# Side-chain changes in a minibinder against a UspA domain protein

The target was a UspA domain-containing protein from Alphaproteobacteria.

Target sequence: MSKDRYILVIADNSSEMEIALEYACARSKKTGRKIIIATFIEPLDVLTTKGVTEIMKNEAREEAEKTLQNAASFVKEKTGELPALSTREGETISELKKLIEEQENINVLVLAARSDPKDKNPGPIIHSLVTNEITNIRVPIMIVPGNFSKEHIALIT

Starting binder sequence: MSKKESKKLMKKFKKLMIDFRISAVVGDEYYPTELGGSPEAFDKLEELFNKMTPKDRKKVYEKFLKDFDKIAKRAKKLLKEAEKKKKQ

This is the structural model for those sequences.
Amino acid sequence: MSKDRYILVIADNSSEMEIALEYACARSKKTGRKIIIATFIEPLDVLTTKGVTEIMKNEAREEAEKTLQNAASFVKEKTGELPALSTREGETISELKKLIEEQENINVLVLAARSDPKDKNPGPIIHSLVTNEITNIRVPIMIVPGNFSKEHIALIT
Amino acid sequence: MSKKESKKLMKKFKKLMIDFRISAVVGDEYYPTELGGSPEAFDKLEELFNKMTPKDRKKVYEKFLKDFDKIAKRAKKLLKEAEKKKKQ
């Protein structure tokens, strides 16, 4: 019996991520769904020695862990529960698809769109998903405004 | 599924996405919809998504993002009206 359903949020320390996470927390409280936070460590695109490469990978892993810990604390503060956490290494969209396929209880992805009157680019993840990858994503994507104040997010609670 | 049925499904999904977008700004109290902020709203989002073909999913998201600024302007107008009611 599956009883846990997850809202997926991506942690990248952006202001858009904060808005997406706040929205996800508000909806988690209303729906009883749980939160899973994922962060992605992209492959290194630097020509260097194996020793330096391993140090850079370990630094990226430490930064990702810190990012997830900060996001988890926020979720705990807002909802009273700790979220599930996932750190993945690889190209972000490829690993996002794999995560969603591996965790069948992930049922919604929440993303915040970048809002710039002169640049209609909603952000690299949304852009990539809409242009090519939505045909391969199993779950709906909830797209929220990335330029909300925290005051406006609180109104939907 | 017929072409007419596919268009109807995409319109329903897009409307739900728009309602979520606006209610995130205005709040459920001042932007009531059939589903509102109910737990069932996410269930309906998933149901409609699963009924669409992958091609139709891409189309509806492209249309939604094309209209994102227009929807934001509408949400801002509705927020001003909601704030006026709170002051009464």

Each effect described here was computed from a predicted structure, and nothing was measured.

## Phe49Ile

Phe49Ile, in the binder's second helix, brought a large predicted loss against the starting design, which remained the reference. Phenylalanine had lain against target Arg138, Val139 and Pro140, whereas isoleucine kept only Pro140, and the binder took a different pose. The broad ring probably anchored this target loop in a way the smaller, branched side chain could not.

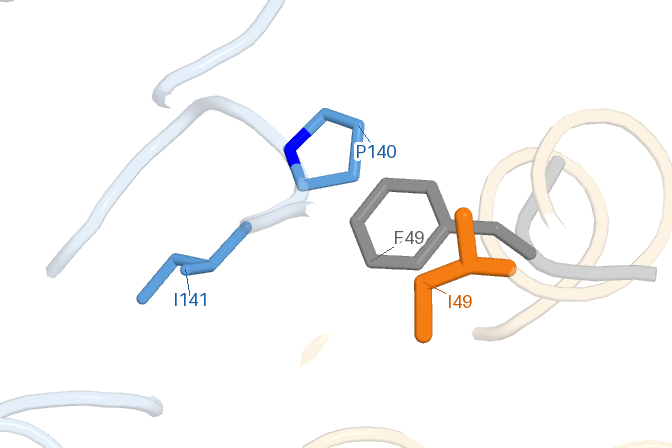
Phe49Ile near target Pro140 and Ile141, with the old binder laid onto the new pose, the old side chain gray, the new one orange and target residues blue. In every panel, a dashed line is a polar contact in that particular model; the text counts only contacts that most of the models share.

## Met17Val

A predicted loss followed Met17Val in the first helix, so methionine stayed. It had only grazed target Ile141 and Met142, and valine made no lasting contact. Contacts shifted elsewhere too, with binder Asp28 losing its salt bridge to target Lys30, so the cost may have been indirect.

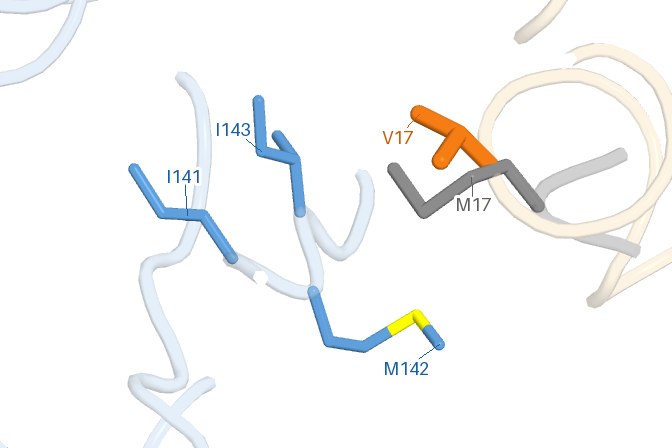
Met17Val beside target Ile141, Met142 and Ile143.

## Glu62Asp

Glu62Asp, in the third helix, left the prediction essentially unchanged and was not kept. Both acidic side chains merely brushed target Val130, suggesting that little depended on their length.

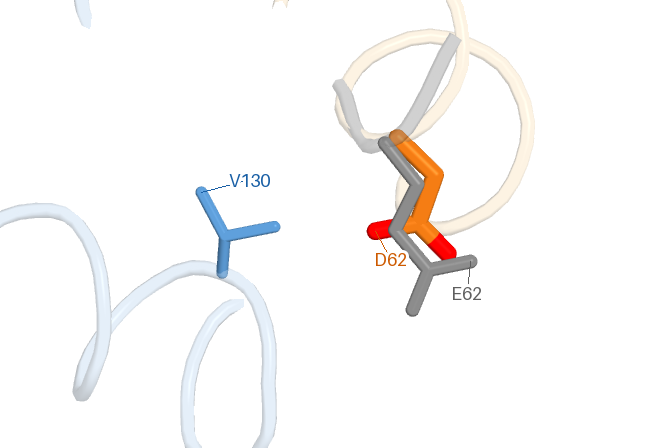
Glu62Asp with target Val130.

## Arg21Phe

The first-helix change Arg21Phe produced a predicted gain, and this candidate became the reference. Arginine had rested against target Pro145, and phenylalanine engaged Val144 as well. Elsewhere, binder Met17 met target Ile143, and binder Lys76 met target Phe148. An aromatic ring plausibly suited this nonpolar stretch of strand better than a charged group, which is costly to remove from water.

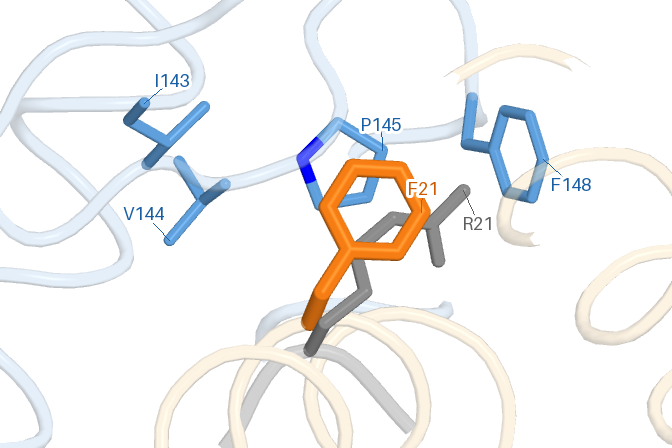
Arg21Phe alongside target Ile143, Val144, Pro145 and Phe148.

## Phe20Met

At the neighbouring position, Phe20Met gave a predicted gain and was carried into the reference. Both side chains contacted target Met142, so the local contacts did not explain the difference. Flexible methionine may have let the surfaces settle differently: the backbone of binder Ser38 gained a hydrogen bond to target Arg27, while binder Pro39 and Leu65 reached target Lys30 and Ile143, respectively. Binder Met17 lost its contact with that isoleucine.

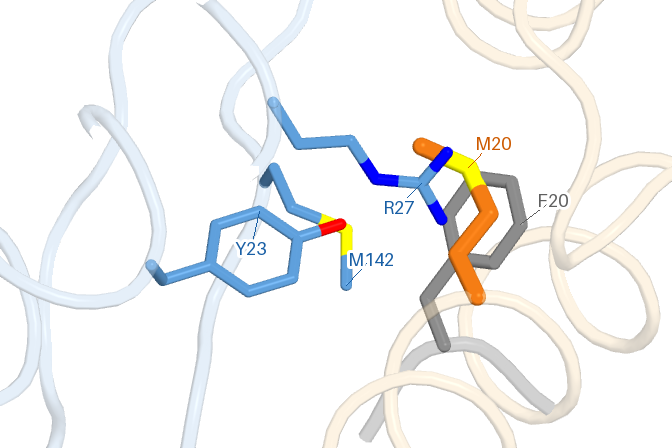
Phe20Met among target Tyr23, Arg27 and Met142.

## Tyr61Ile

Tyr61Ile, in the third helix, resulted in a predicted loss and was set aside. Tyrosine had nestled against target Ile134, Ile141 and Ile143 while hydrogen bonding to the backbone of Ile141. Isoleucine found nonpolar partners in target Val130 and Ile143 but gave up the rest. Its shorter reach, its lack of a hydroxyl, or both could have been responsible.

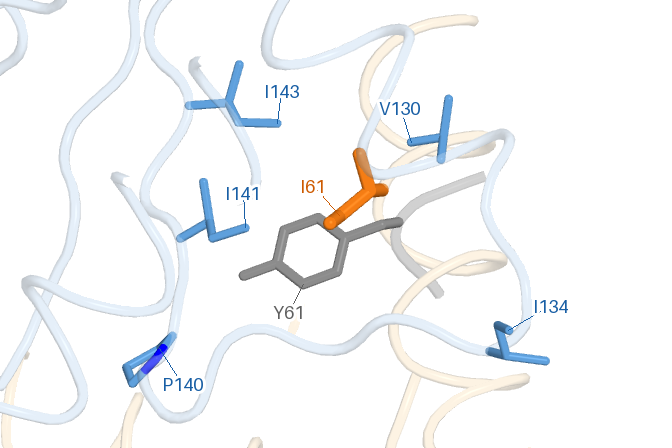
Tyr61Ile with target Val130, Ile134, Pro140, Ile141 and Ile143.

## Glu46Gln

The prediction held level with Glu46Gln in the second helix, and the reference stood. Glutamate had formed a salt bridge with target Arg33 and touched Asn107 and Pro140. Neutral glutamine kept Pro140 and hydrogen bonded to the backbone of target Arg138, so one polar interaction may have compensated for another.

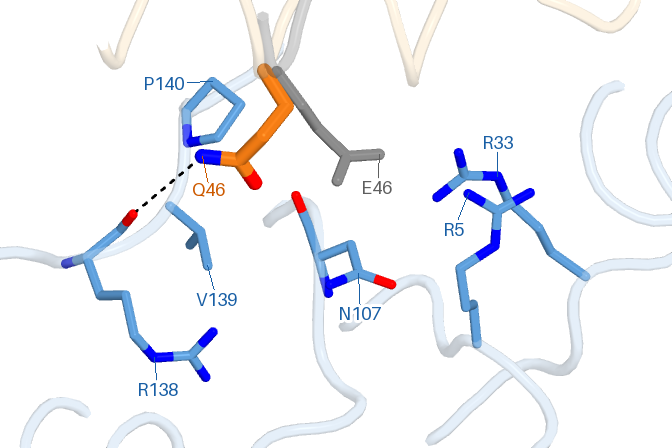
Glu46Gln amid target Arg5, Arg33, Asn107, Arg138, Val139 and Pro140.

## Leu79Phe

Leu79Phe, late in the third helix, yielded neither a predicted gain nor a loss and was not adopted. The ring preserved leucine's contact with target His152 and added Leu155, but covering more of this target helix apparently counted for little.

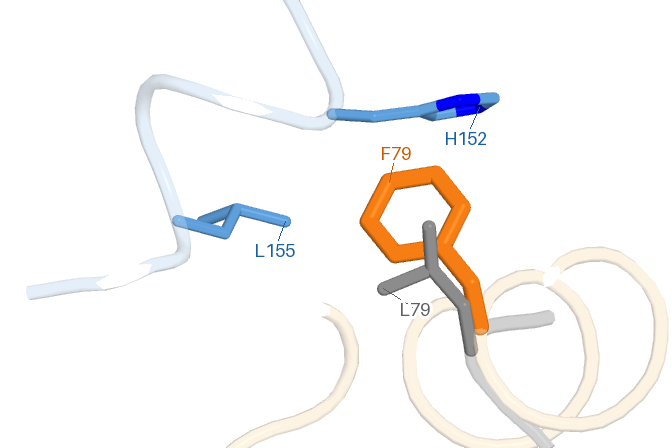
Leu79Phe next to target His152 and Leu155.

## Leu79Ile

The Leu79Ile candidate was also predicted to match the reference, which kept leucine. Isoleucine exchanged target His152 for Phe148, a residue that also gained contact with binder Ala72 and lost it with binder Val25. Position 79 seemed to accept several hydrophobic shapes.

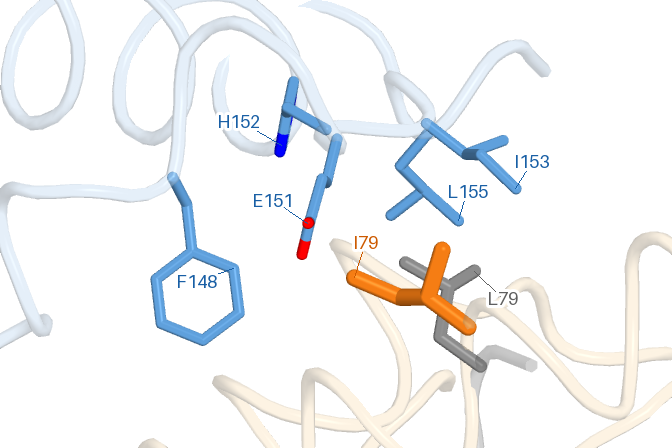
Leu79Ile with target Phe148, Glu151, His152, Ile153 and Leu155.

## Tyr61Phe

With Tyr61Phe came a predicted loss, and tyrosine was retained. Phenylalanine preserved the ring's contacts with target Ile134, Ile141 and Ile143 but could not hydrogen bond to the Ile141 backbone. Both replacements at position 61 lacked this bond, which pointed to the hydroxyl as the valuable feature. The inference was not airtight, since binder Phe42 also parted from target Met142, and binder Asp69 lost a salt bridge to target Lys120.

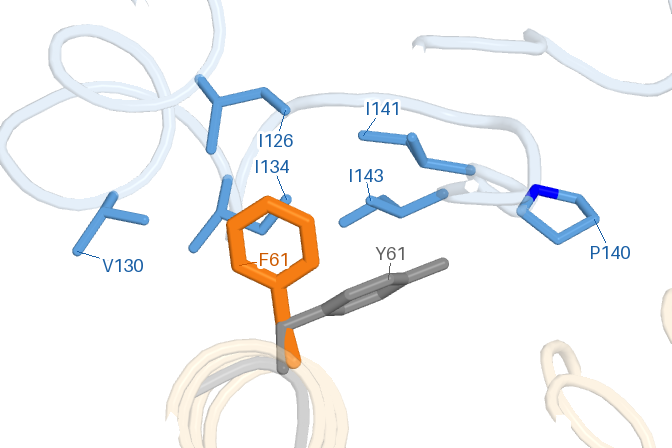
Tyr61Phe among target Ile126, Val130, Ile134, Pro140, Ile141 and Ile143.

## Pro54Ser

Pro54Ser, at the start of the third helix, made no appreciable predicted difference and was not carried forward. Proline had leaned on target Thr135, while serine had no steady partner, so that contact appeared dispensable.

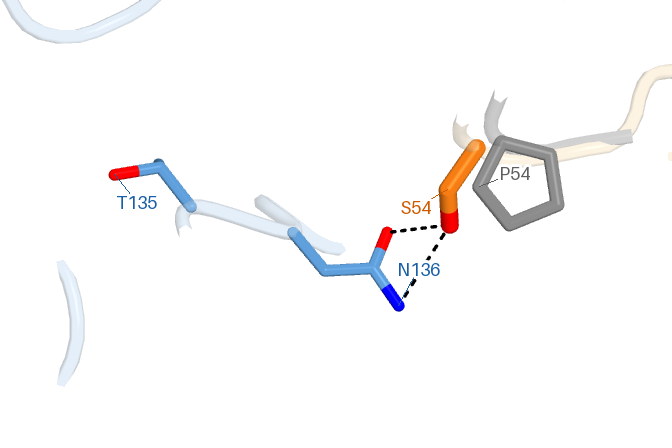
Pro54Ser near target Thr135 and Asn136.

## Lys76Glu

Reversing a third-helix charge with Lys76Glu left the prediction about where it was, and lysine stayed. Either residue lay against target Phe148, probably through the methylene groups they share, which would make the terminal charge unimportant.

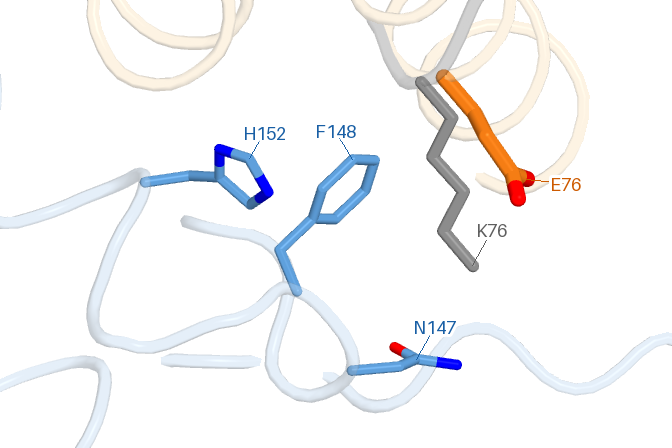
Lys76Glu beside target Asn147, Phe148 and His152.

## Phe42Leu

In the second helix, Phe42Leu was predicted to be neutral and did not displace the reference. Leucine maintained contact with target Arg27, Arg33 and Val108 but relinquished Ile7, Tyr23 and Met142. The ring's wider reach seemed to contribute less than its many neighbours suggested.

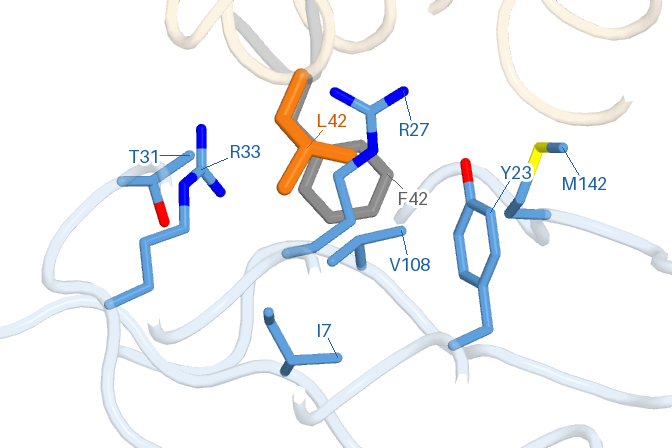
Phe42Leu amid target Ile7, Tyr23, Arg27, Thr31, Arg33, Val108 and Met142.

## Phe68Leu

Phe68Leu, in the third helix, led to a predicted gain, making this candidate the reference. Phenylalanine had touched target Ala113, Ser115, Ile143, Val144 and Pro145, of which leucine retained only Pro145. Along the same helix, however, binder Leu65 reached target Pro122, binder Ala72 met target Phe148, and binder Lys76 hydrogen bonded to the backbone of target Asn147. Less bulk may have let the helix seat more favourably, even though binder Pro39 and Phe42 gave up contacts with target Lys30 and Tyr23, respectively.

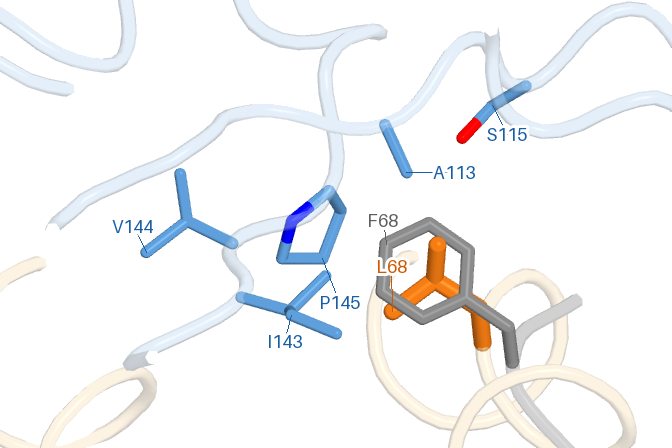
Phe68Leu with target Ala113, Ser115, Ile143, Val144 and Pro145.

## Ala41Val

No clear predicted shift accompanied Ala41Val in the second helix, so alanine remained. Both residues only skimmed target Arg27. Binder Gly36, Gly37 and Ser38 lost backbone hydrogen bonds to target Arg27 and Lys30, while binder Pro39 met target Thr31, suggesting an adaptable loop.

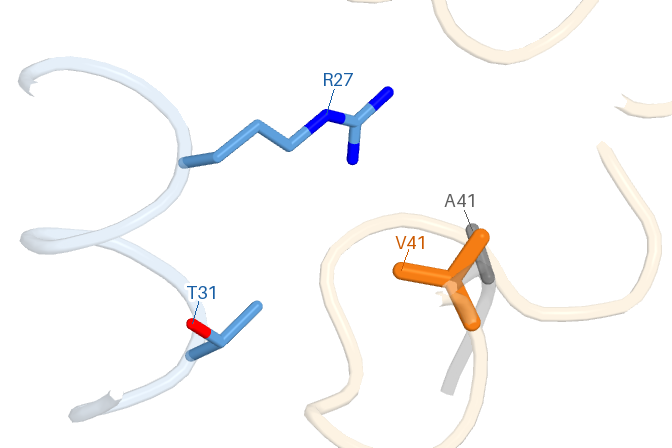
Ala41Val near target Arg27 and Thr31.

## Phe42Asp

Phe42Asp came out about even in the prediction, and the reference kept phenylalanine. Aspartate abandoned the ring's nonpolar partners, target Ile7, Val108 and Met142, but formed a salt bridge with Arg27 and touched Thr31 and Arg33. Because this patch mixed hydrophobic and basic residues, charge pairing could plausibly substitute for the packing offered by phenylalanine or leucine.

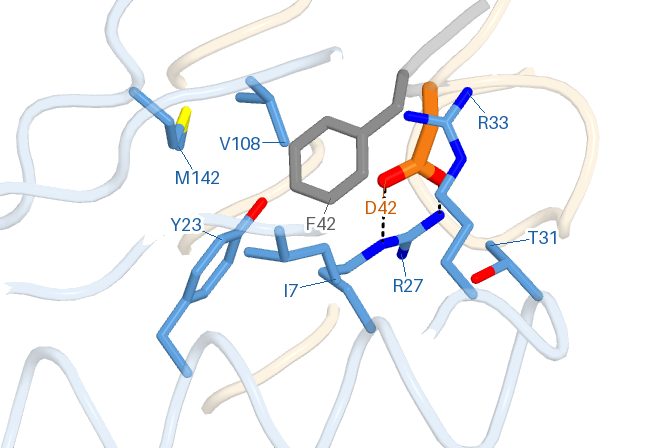
Phe42Asp among target Ile7, Tyr23, Arg27, Thr31, Arg33, Val108 and Met142.

## Gly37Asp

The loop change Gly37Asp had no net predicted effect and was left out. Aspartate preserved glycine's backbone hydrogen bond to target Lys30 and added side-chain contact and a salt bridge with it. Binder Asp28 lost its own bridge to that lysine, so the new ion pair apparently just replaced the old.

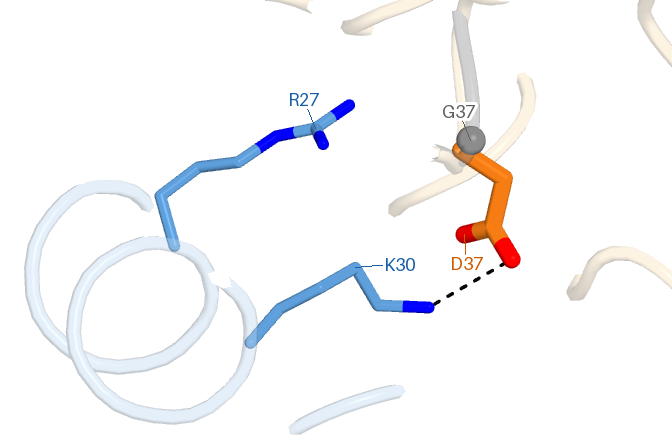
Gly37Asp beside target Arg27 and Lys30.

## Pro54Tyr

The Pro54Tyr candidate was predicted to be on a par with the reference and was not taken up. Tyrosine rested on target Thr135, as proline had, and found no further partner. Together with the serine result, this suggested a position largely indifferent to side-chain size.

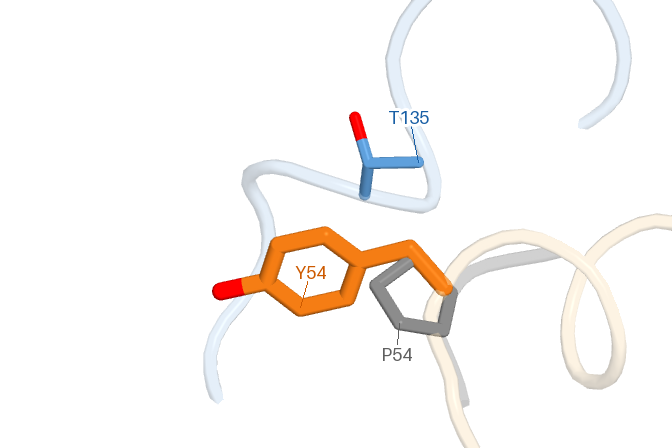
Pro54Tyr next to target Thr135.

## Phe20Met, Arg21Phe and Phe68Leu together

The best design in the series combined Phe20Met, Arg21Phe and Phe68Leu. It showed a large predicted gain over the start, and its interface was modelled with confidence.

Final binder sequence: MSKKESKKLMKKFKKLMIDMFISAVVGDEYYPTELGGSPEAFDKLEELFNKMTPKDRKKVYEKFLKDLDKIAKRAKKLLKEAEKKKKQ

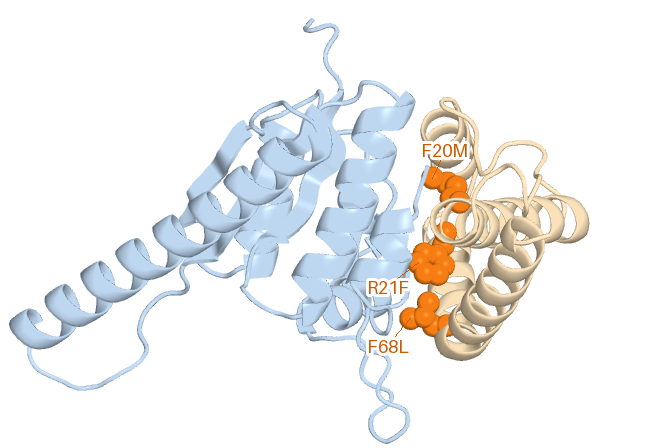
The whole final complex, with the target pale blue, the binder pale orange and the side chains from Phe20Met, Arg21Phe and Phe68Leu as orange spheres.

The predictions favoured a binder that covered the target's nonpolar run from Pro140 to Pro145, and nearby Phe148, with well-fitted hydrophobic side chains. Binder positions 49 and 61 appeared to carry the interface: phenylalanine at 49 spanned target Arg138 to Pro140, and tyrosine at 61 combined ring packing with a hydrogen bond to the target Ile141 backbone. Phenylalanine was preferred to arginine at 21, and methionine to valine at 17. Bulk alone was not rewarded, since methionine at 20 and leucine at 68 each outperformed phenylalanine.

The models were more permissive opposite the target's basic patch of Arg27, Lys30 and Arg33, where binder positions 37, 41, 42 and 46 accepted alternatives without benefit. The same held for the changes tried at 54, 62, 76 and 79. What the predictions argued against was putting smaller, beta-branched side chains at 17, 61 and especially 49, or removing the hydroxyl at 61.